# Nanobody substitutions against a carrier domain-containing protein

The target is a carrier domain-containing protein from Xanthomonadaceae.

Target sequence: MDMLALQNQLIDTIEAVIGVCVQPDEYMEPLFDSMSKVQLMVEVKDRLGVTLPVDEIDMLVESVQVLADYVAARGKR

Starting nanobody, numbered sequentially: QLQLVESGGGLVQAGGSMRLSCAASRNISSFIMGWHRQAPGKQRELVAKIFRERINYADSVKGRFTISRDNTKNTVYLQMNSLKVEDTAVYYCAALDAREAELYWGQGTQVTVSS

In silico complex, binder last:
């Protein structure tokens, strides 16, 4: 999956979890609470097959760009 | 590999100040850098993070703690003011390289705030 397609899929996933659309470089961490971070971890695993570790989630919800970079790196492994 | 070494922890009275330092073994300008803490019997929690020009704080420390970075020294700081007993914890420096999906942790430094 190319990076643009991955970013769009993550944007859709995030909308399903928190109810808002974000831009790829938008600072999005304040839109999440502890419940929605767990929900995002579940949805990313379910839809993309990538496990987001709980000790990284707070740093990963910086932006879609950051999250997509991480997911792409894990997916190549 | 990236090594992170925290320093500056210790014992301080409530209302006091303390500065933590995190020295990185190489350039950290592209990393998300963060301070986490873990109090006894609690889960580790993010305290502050810095990525480029963006800084984020946990609500419990806003207005009291300041994160900063000196990329020329590969060092991240946490200035802690108006310390409370509930700030007592082991503080960990973390670095996330999102593009390599790698997370690095320091060994931790104890901060103890006495009343």
């Amino acid at each position: 999956m190319d990076m643009l397609a991955l970013q769009n899929q993550l944007i859709d996933t995030i909308e399903a979890v928190i109810g808002v659309c974000v831009q790829p470089d938008e600072y999005m961490e304040p839109l999440f609470d502890s419940m929605s971070k767990v929900q995002l971890m579940v949805e990313v695993k379910d839809r993309l097959g990538v496990t987001l570790p709980v000790d990284e989630i707070d740093m990963l919800v910086e932006s879609v760009q950051v999250l997509a970079d991480y997911v792409a790196a894990r997916g190549k492994r | 590999q990236l090594q992170l070494v925290e320093s500056g922890g210790g014992l301080v009275q409530a209302g006091g100040s303390m500065r933590l330092s995190c020295a990185a073994s190489r350039n950290i300008s592209s990393f998300i850098m963060g301070w986490h803490r873990q109090a006894p019997g609690k889960q580790r929690e993010l305290v502050a993070k810095i990525f480029r020009e963006r800084i984020n704080y946990a609500d419990s420390v806003k207005g009291r703690f300041t994160i900063s970075r000196d990329n020329t020294k590969n060092t991240v700081y946490l200035q802690m003011n108006s310390l409370k007993v509930e700030d007592t914890a082991v503080y960990y420096c973390a670095a996330l390289d999102a593009r390599e999906a790698e997370l690095y942790w320091g060994q931790g430094t104890q901060v103890t705030v006495s009343s």

All structures and binding outcomes here are computed predictions, not measurements.

## The CDR2 contacts

Problem: Would the R54K variant be a stronger or a weaker candidate for binding the target?

Solution: Weaker, the prediction suggests. In the binder's CDR2, R54 forms a salt bridge with target E62, rests against target Y27 and hydrogen-bonds to the backbone of target D25. Lysine leaves the complex without a reliable pose, so positive charge alone seems insufficient. The starting nanobody remains the working design.

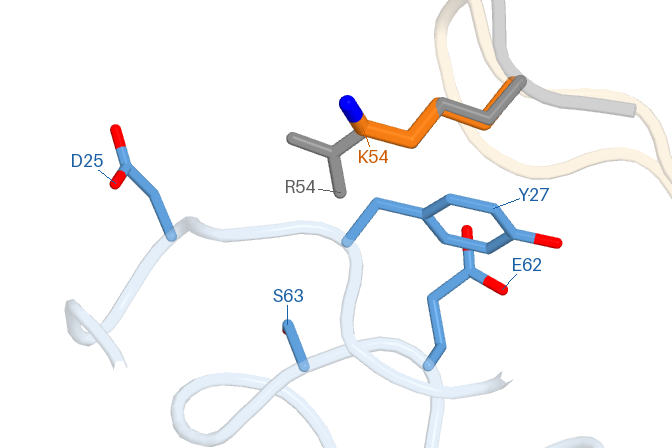
R54K near target D25, Y27 and E62, with the old side chain gray, the new one orange and target residues blue. Each close-up shows one of several predicted models, with close polar atoms joined by dashes; a bond that most other predictions lack is treated as absent in the text.

Problem: How would K49A change the interaction with the target?

Solution: It is predicted to weaken it greatly, and is dropped. Binder K49 in CDR2 pairs with target E62 and hydrogen-bonds to the backbone of target D58. Alanine has neither the reach nor the charge for this, which may explain why no convincing complex emerges.

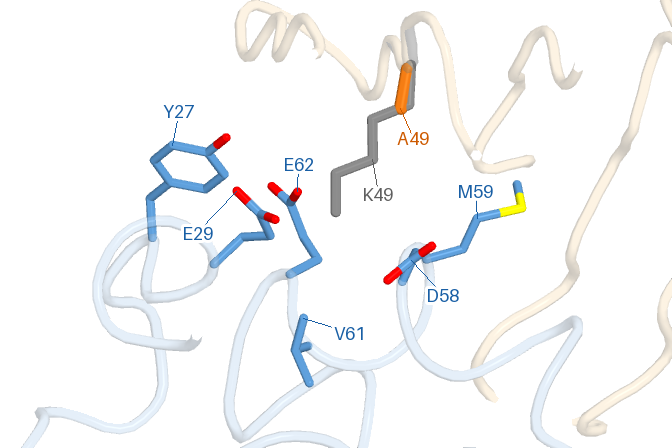
K49A overlaid on the earlier pose, near target E29, D58 and E62.

Problem: Does F51H sacrifice binding strength?

Solution: No, predicted strength improves, and F51H joins the working design. Phenylalanine at this CDR2 position lies against target E62 and V66. Histidine leaves V66 but adds a hydrogen bond to E62, a plausible source of the gain. Neighbors adjust too: binder R54 now also packs against target E62, while binder K49 loses its salt bridge there.

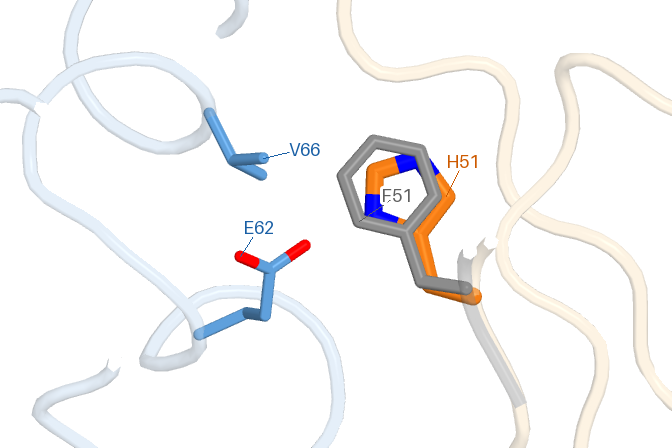
F51H beside target E62 and V66.

## CDR3 and the neighboring loops

Problem: Is the A98D+A101Q variant going to bind the target worse?

Solution: Yes, far worse in the prediction, so both CDR3 alanines stay. Binder A98 makes a backbone hydrogen bond with target Y70, while binder A101 sits against target Y70 and R74. The variant cannot be placed confidently. Larger side chains may fit poorly against this helix, though this step cannot separate the substitutions.

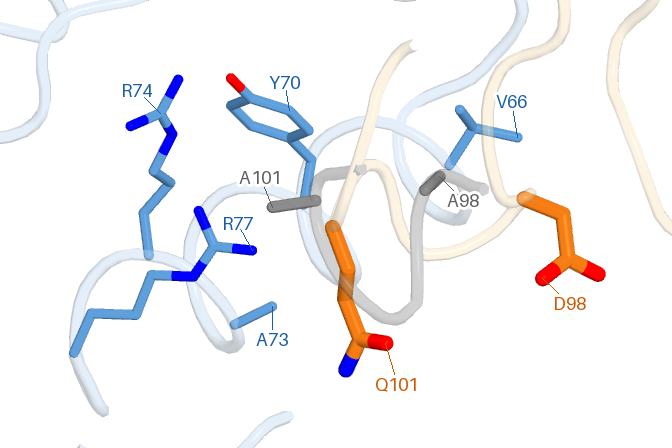
A98D+A101Q overlaid on the earlier pose, near target Y70, R74 and R77.

Problem: Is the A98Y+A101Y variant a stronger binder than the working design?

Solution: No, it is predicted to be much weaker, and is set aside. With tyrosines replacing the same alanines, no dependable pose appears. The rings probably obstruct the close approach that backbone bonding to target Y70 and R77 requires, but either could be responsible.

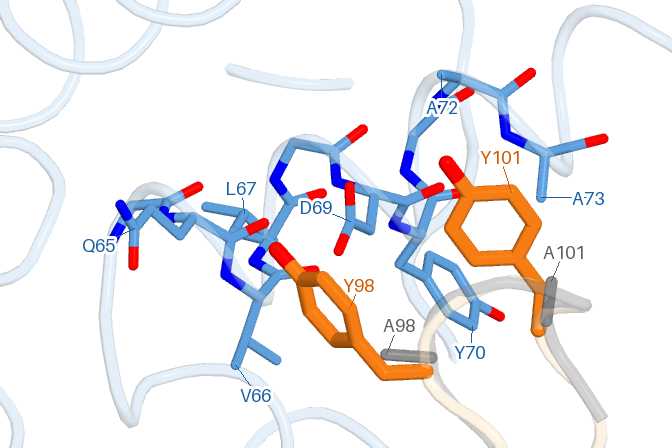
A98Y+A101Y overlaid on the earlier pose, near target V66, D69, Y70 and A73.

Problem: Would the E53D variant be a stronger or a weaker candidate for binding?

Solution: Neither; it seems about equivalent in the model, and the binder keeps E53. Neither acid makes a lasting target contact from this CDR2 position, so shortening the side chain while preserving its charge presumably matters little.

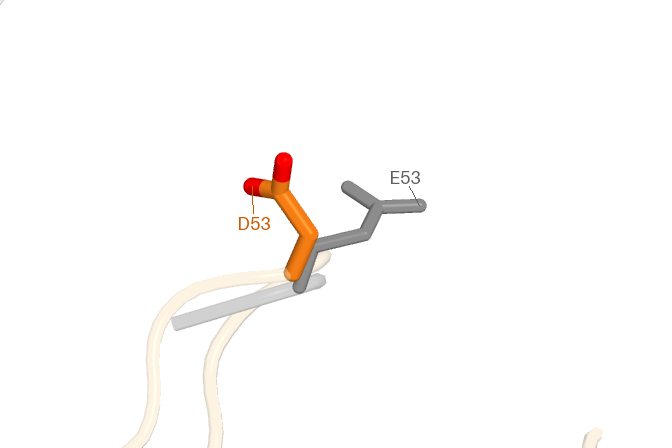
E53D, with no target residue close enough to be drawn.

Problem: How would G34P+L96F change the interaction with the target?

Solution: It is expected to weaken it, and is not kept. Binder G34 in CDR1 only grazes target M59, and proline makes no lasting contact. In CDR3, binder L96 nestles against target M59, L60 and Y70, whereas phenylalanine trades Y70 for target E56.

The nanobody shifts and picks up other contacts, but its framework residues H36 and L46 leave target M59 and D58, and its K49 loses the bond to that aspartate's backbone. Either the rigid proline or the larger ring could cause this.

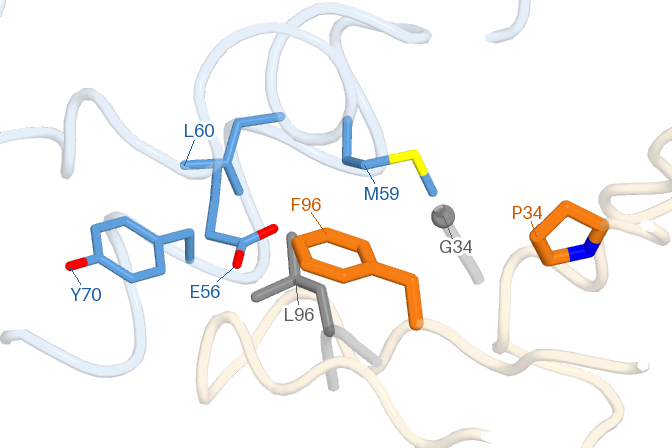
G34P+L96F with target E56, M59, L60 and Y70.

## Binder positions 54 and 96

Problem: Does R54G sacrifice binding strength?

Solution: Yes, a great deal of predicted strength is lost, so the binder retains R54. Glycine has no side chain to reach target D25, Y27 or E62, and it may also loosen CDR2. The model finds no trustworthy arrangement.

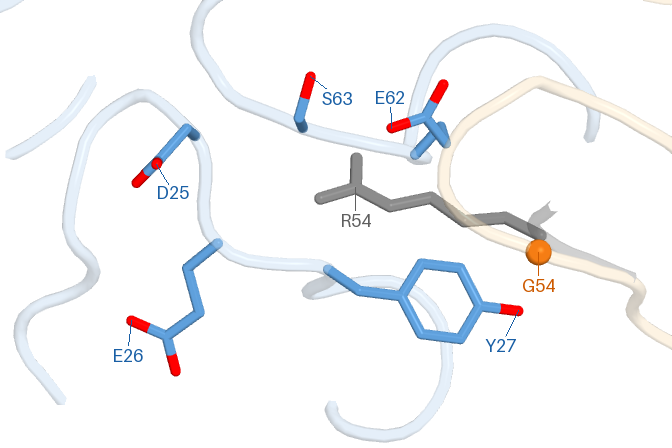
R54G overlaid on the earlier pose, near target D25, Y27 and E62.

Problem: Is the I55L+L96Y variant going to bind the target worse?

Solution: Yes, modelled binding is far worse, and the pair is discarded. Binder I55 in CDR2 only brushes target Y27, while binder L96 fills the hydrophobic patch of target M59, L60 and Y70. A bulky ring with a hydroxyl is the likelier culprit, but the new pose is uncertain and neither substitution is tested alone.

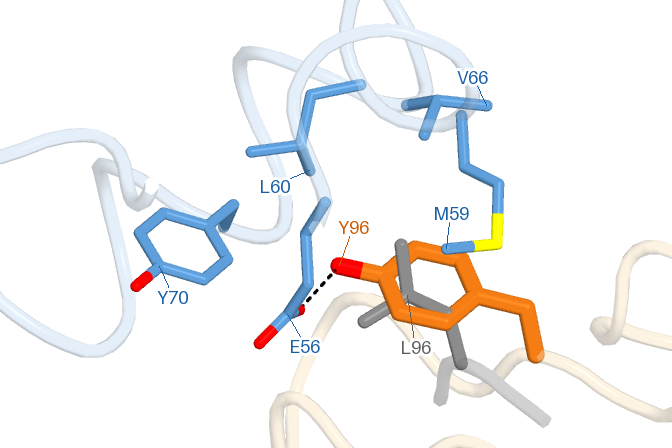
L96Y among target E56, M59, L60 and Y70.

Problem: Is the L96S variant a stronger binder than the working design?

Solution: No, it is computed to be much weaker, and leucine stays. Small, polar serine yields no settled pose, probably because it cannot replace the hydrophobic packing against target M59, L60 and Y70.

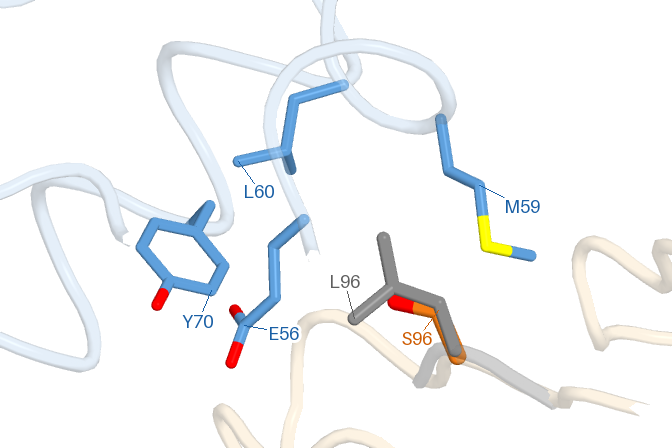
L96S overlaid on the earlier pose, near target M59, L60 and Y70.

Problem: Would the R54M variant be a stronger or a weaker candidate for binding?

Solution: Much weaker, by prediction, so the working design is unchanged. Methionine is long and could plausibly lie against target Y27, but it cannot reproduce arginine's polar bonds to target D25 and E62. Its placement is unresolved, suggesting that length alone is not enough.

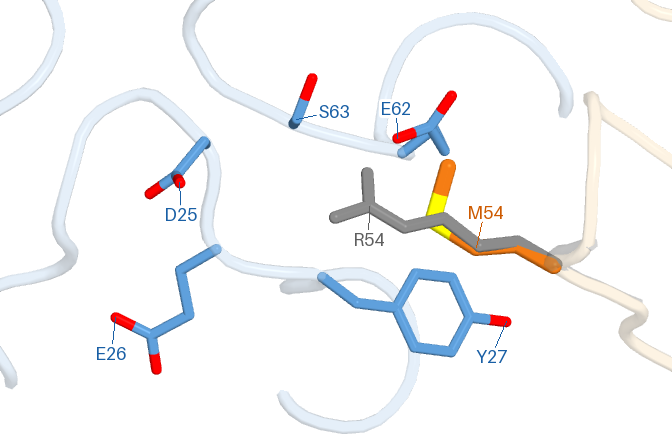
R54M overlaid on the earlier pose, near target D25, Y27 and E62.

## CDR1, CDR2 and CDR3 across the site

Problem: How would I32V change the interaction with the target?

Solution: It is predicted to strengthen it, and I32V is carried forward alongside F51H. Valine in CDR1 touches target M59 and V66, just as isoleucine does. Meanwhile, binder K49 regains its salt bridge with target E62 and binder A98 meets target V66, although binder R54 stops packing against that glutamate. The smaller side chain may let neighboring loops settle better.

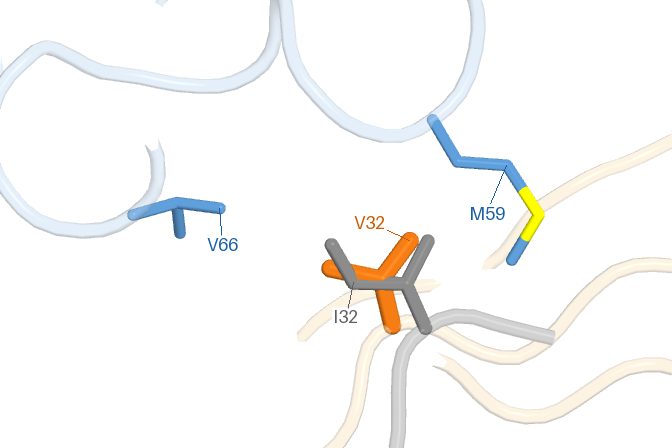
I32V beside target M59 and V66.

Problem: Does R54I sacrifice binding strength?

Solution: Yes, computed strength falls sharply, and the substitution is dropped. Branched, nonpolar isoleucine offers nothing like arginine's bonds to target D25 and E62, and no clear pose results. This part of the target appears to need a polar partner.

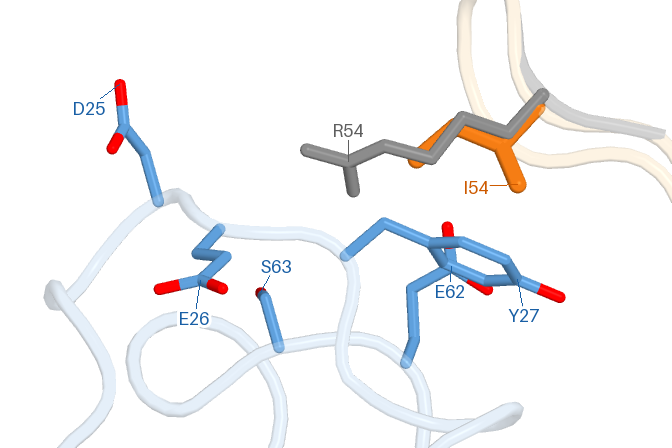
R54I overlaid on the earlier pose, near target D25, Y27 and E62.

Problem: Is the A101I variant going to bind the target worse?

Solution: Yes, far worse in the model, so it is not adopted. Binder A101 in CDR3 tucks against target Y70, A73 and R74, whereas the isoleucine variant cannot be positioned reliably. This step isolates position 101 and suggests that there is little room for bulk.

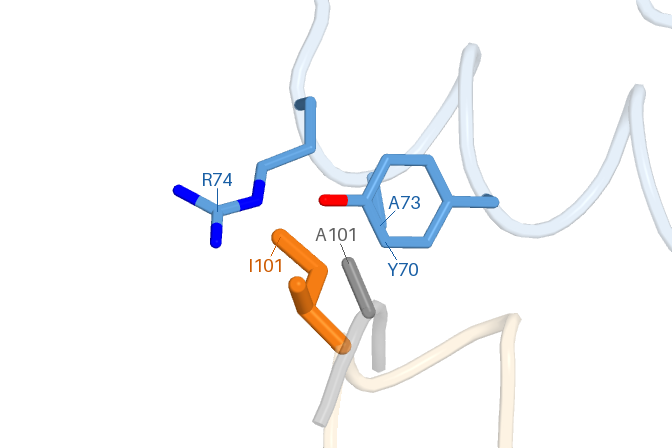
A101I beside target Y70, A73 and R74.

Problem: Is the F31N+H51F variant a stronger binder than the working design?

Solution: Yes, it is predicted to be stronger, and both substitutions are kept. Binder position 31 in CDR1 has no persistent target contact before or after. Restoring binder F51 exchanges the hydrogen bond to target E62 for packing against target V66. Binder K49 again loses its salt bridge, and binder N56 stops leaning on target Y27.

These contacts do not explain the gain. Histidine is favored in an earlier background, so phenylalanine cannot simply take the credit.

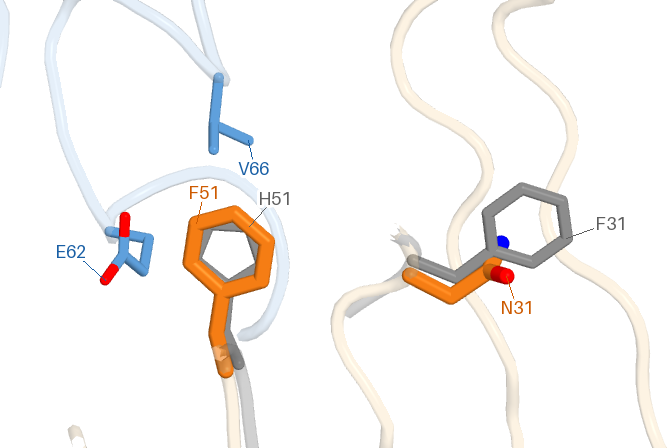
F31N+H51F with target E62 and V66.

Problem: Would the R54N+A101G variant be a stronger or a weaker candidate for binding?

Solution: Stronger, the prediction suggests, and both enter the working design. Binder N54 gives up target D25 but still rests on target Y27, and a hydrogen bond replaces the salt bridge to target E62. Binder G101 loses alanine's packing, keeps a backbone hydrogen bond to target R77 and adds one to target R74.

Binder K49 now forms salt bridges with target E29 and E62, while binder N56 loses its hydrogen bonds and binder V32 leaves target V66. Smaller residues may allow a closer fit, but neither substitution can be credited alone.

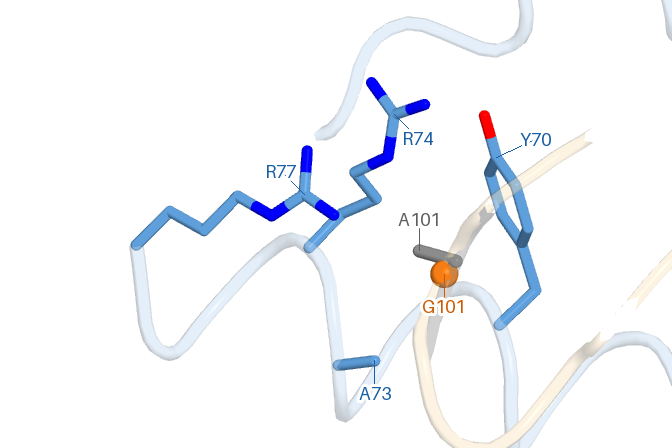
A101G beside target Y70, A73, R74 and R77.

## The whole interface

The best design carries F31N+I32V+R54N+A101G. It is predicted to bind far better than the starting nanobody, with a confidently modelled interface.

Final sequence: QLQLVESGGGLVQAGGSMRLSCAASRNISSNVMGWHRQAPGKQRELVAKIFRENINYADSVKGRFTISRDNTKNTVYLQMNSLKVEDTAVYYCAALDAREGELYWGQGTQVTVSS

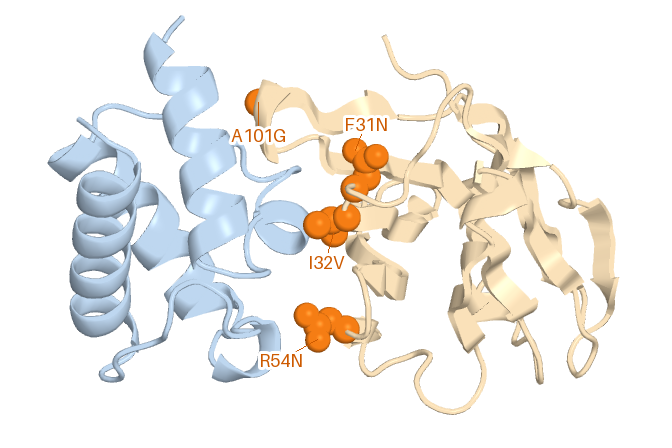
The final complex, with the target pale blue, the binder pale orange and side chains that differ from the start as orange spheres.

The predictions favor a medium-sized hydrophobic side chain, leucine, at binder position 96 against target M59, L60 and Y70. Valine at binder position 32 also covers target M59, and a ring at binder position 51 lies against target E62.

On the acidic side of the site, they favor binder K49 for its charge and reach toward target E29, E62 and the D58 backbone. Binder position 54 suits a polar group that can rest on target Y27 while bonding to target E62: arginine, or asparagine when accompanied by A101G. In CDR3, small residues at binder positions 98 and 101 appear to let backbone bonds form with target Y70, R74 and R77.

In the binder, the predictions argue against trimming K49, against lysine, glycine or nonpolar replacements at 54, and against serine at 96 or bulk at 101. Aromatic rings at 96 and larger residues at 98 also look unfavorable, though that evidence comes only from paired substitutions.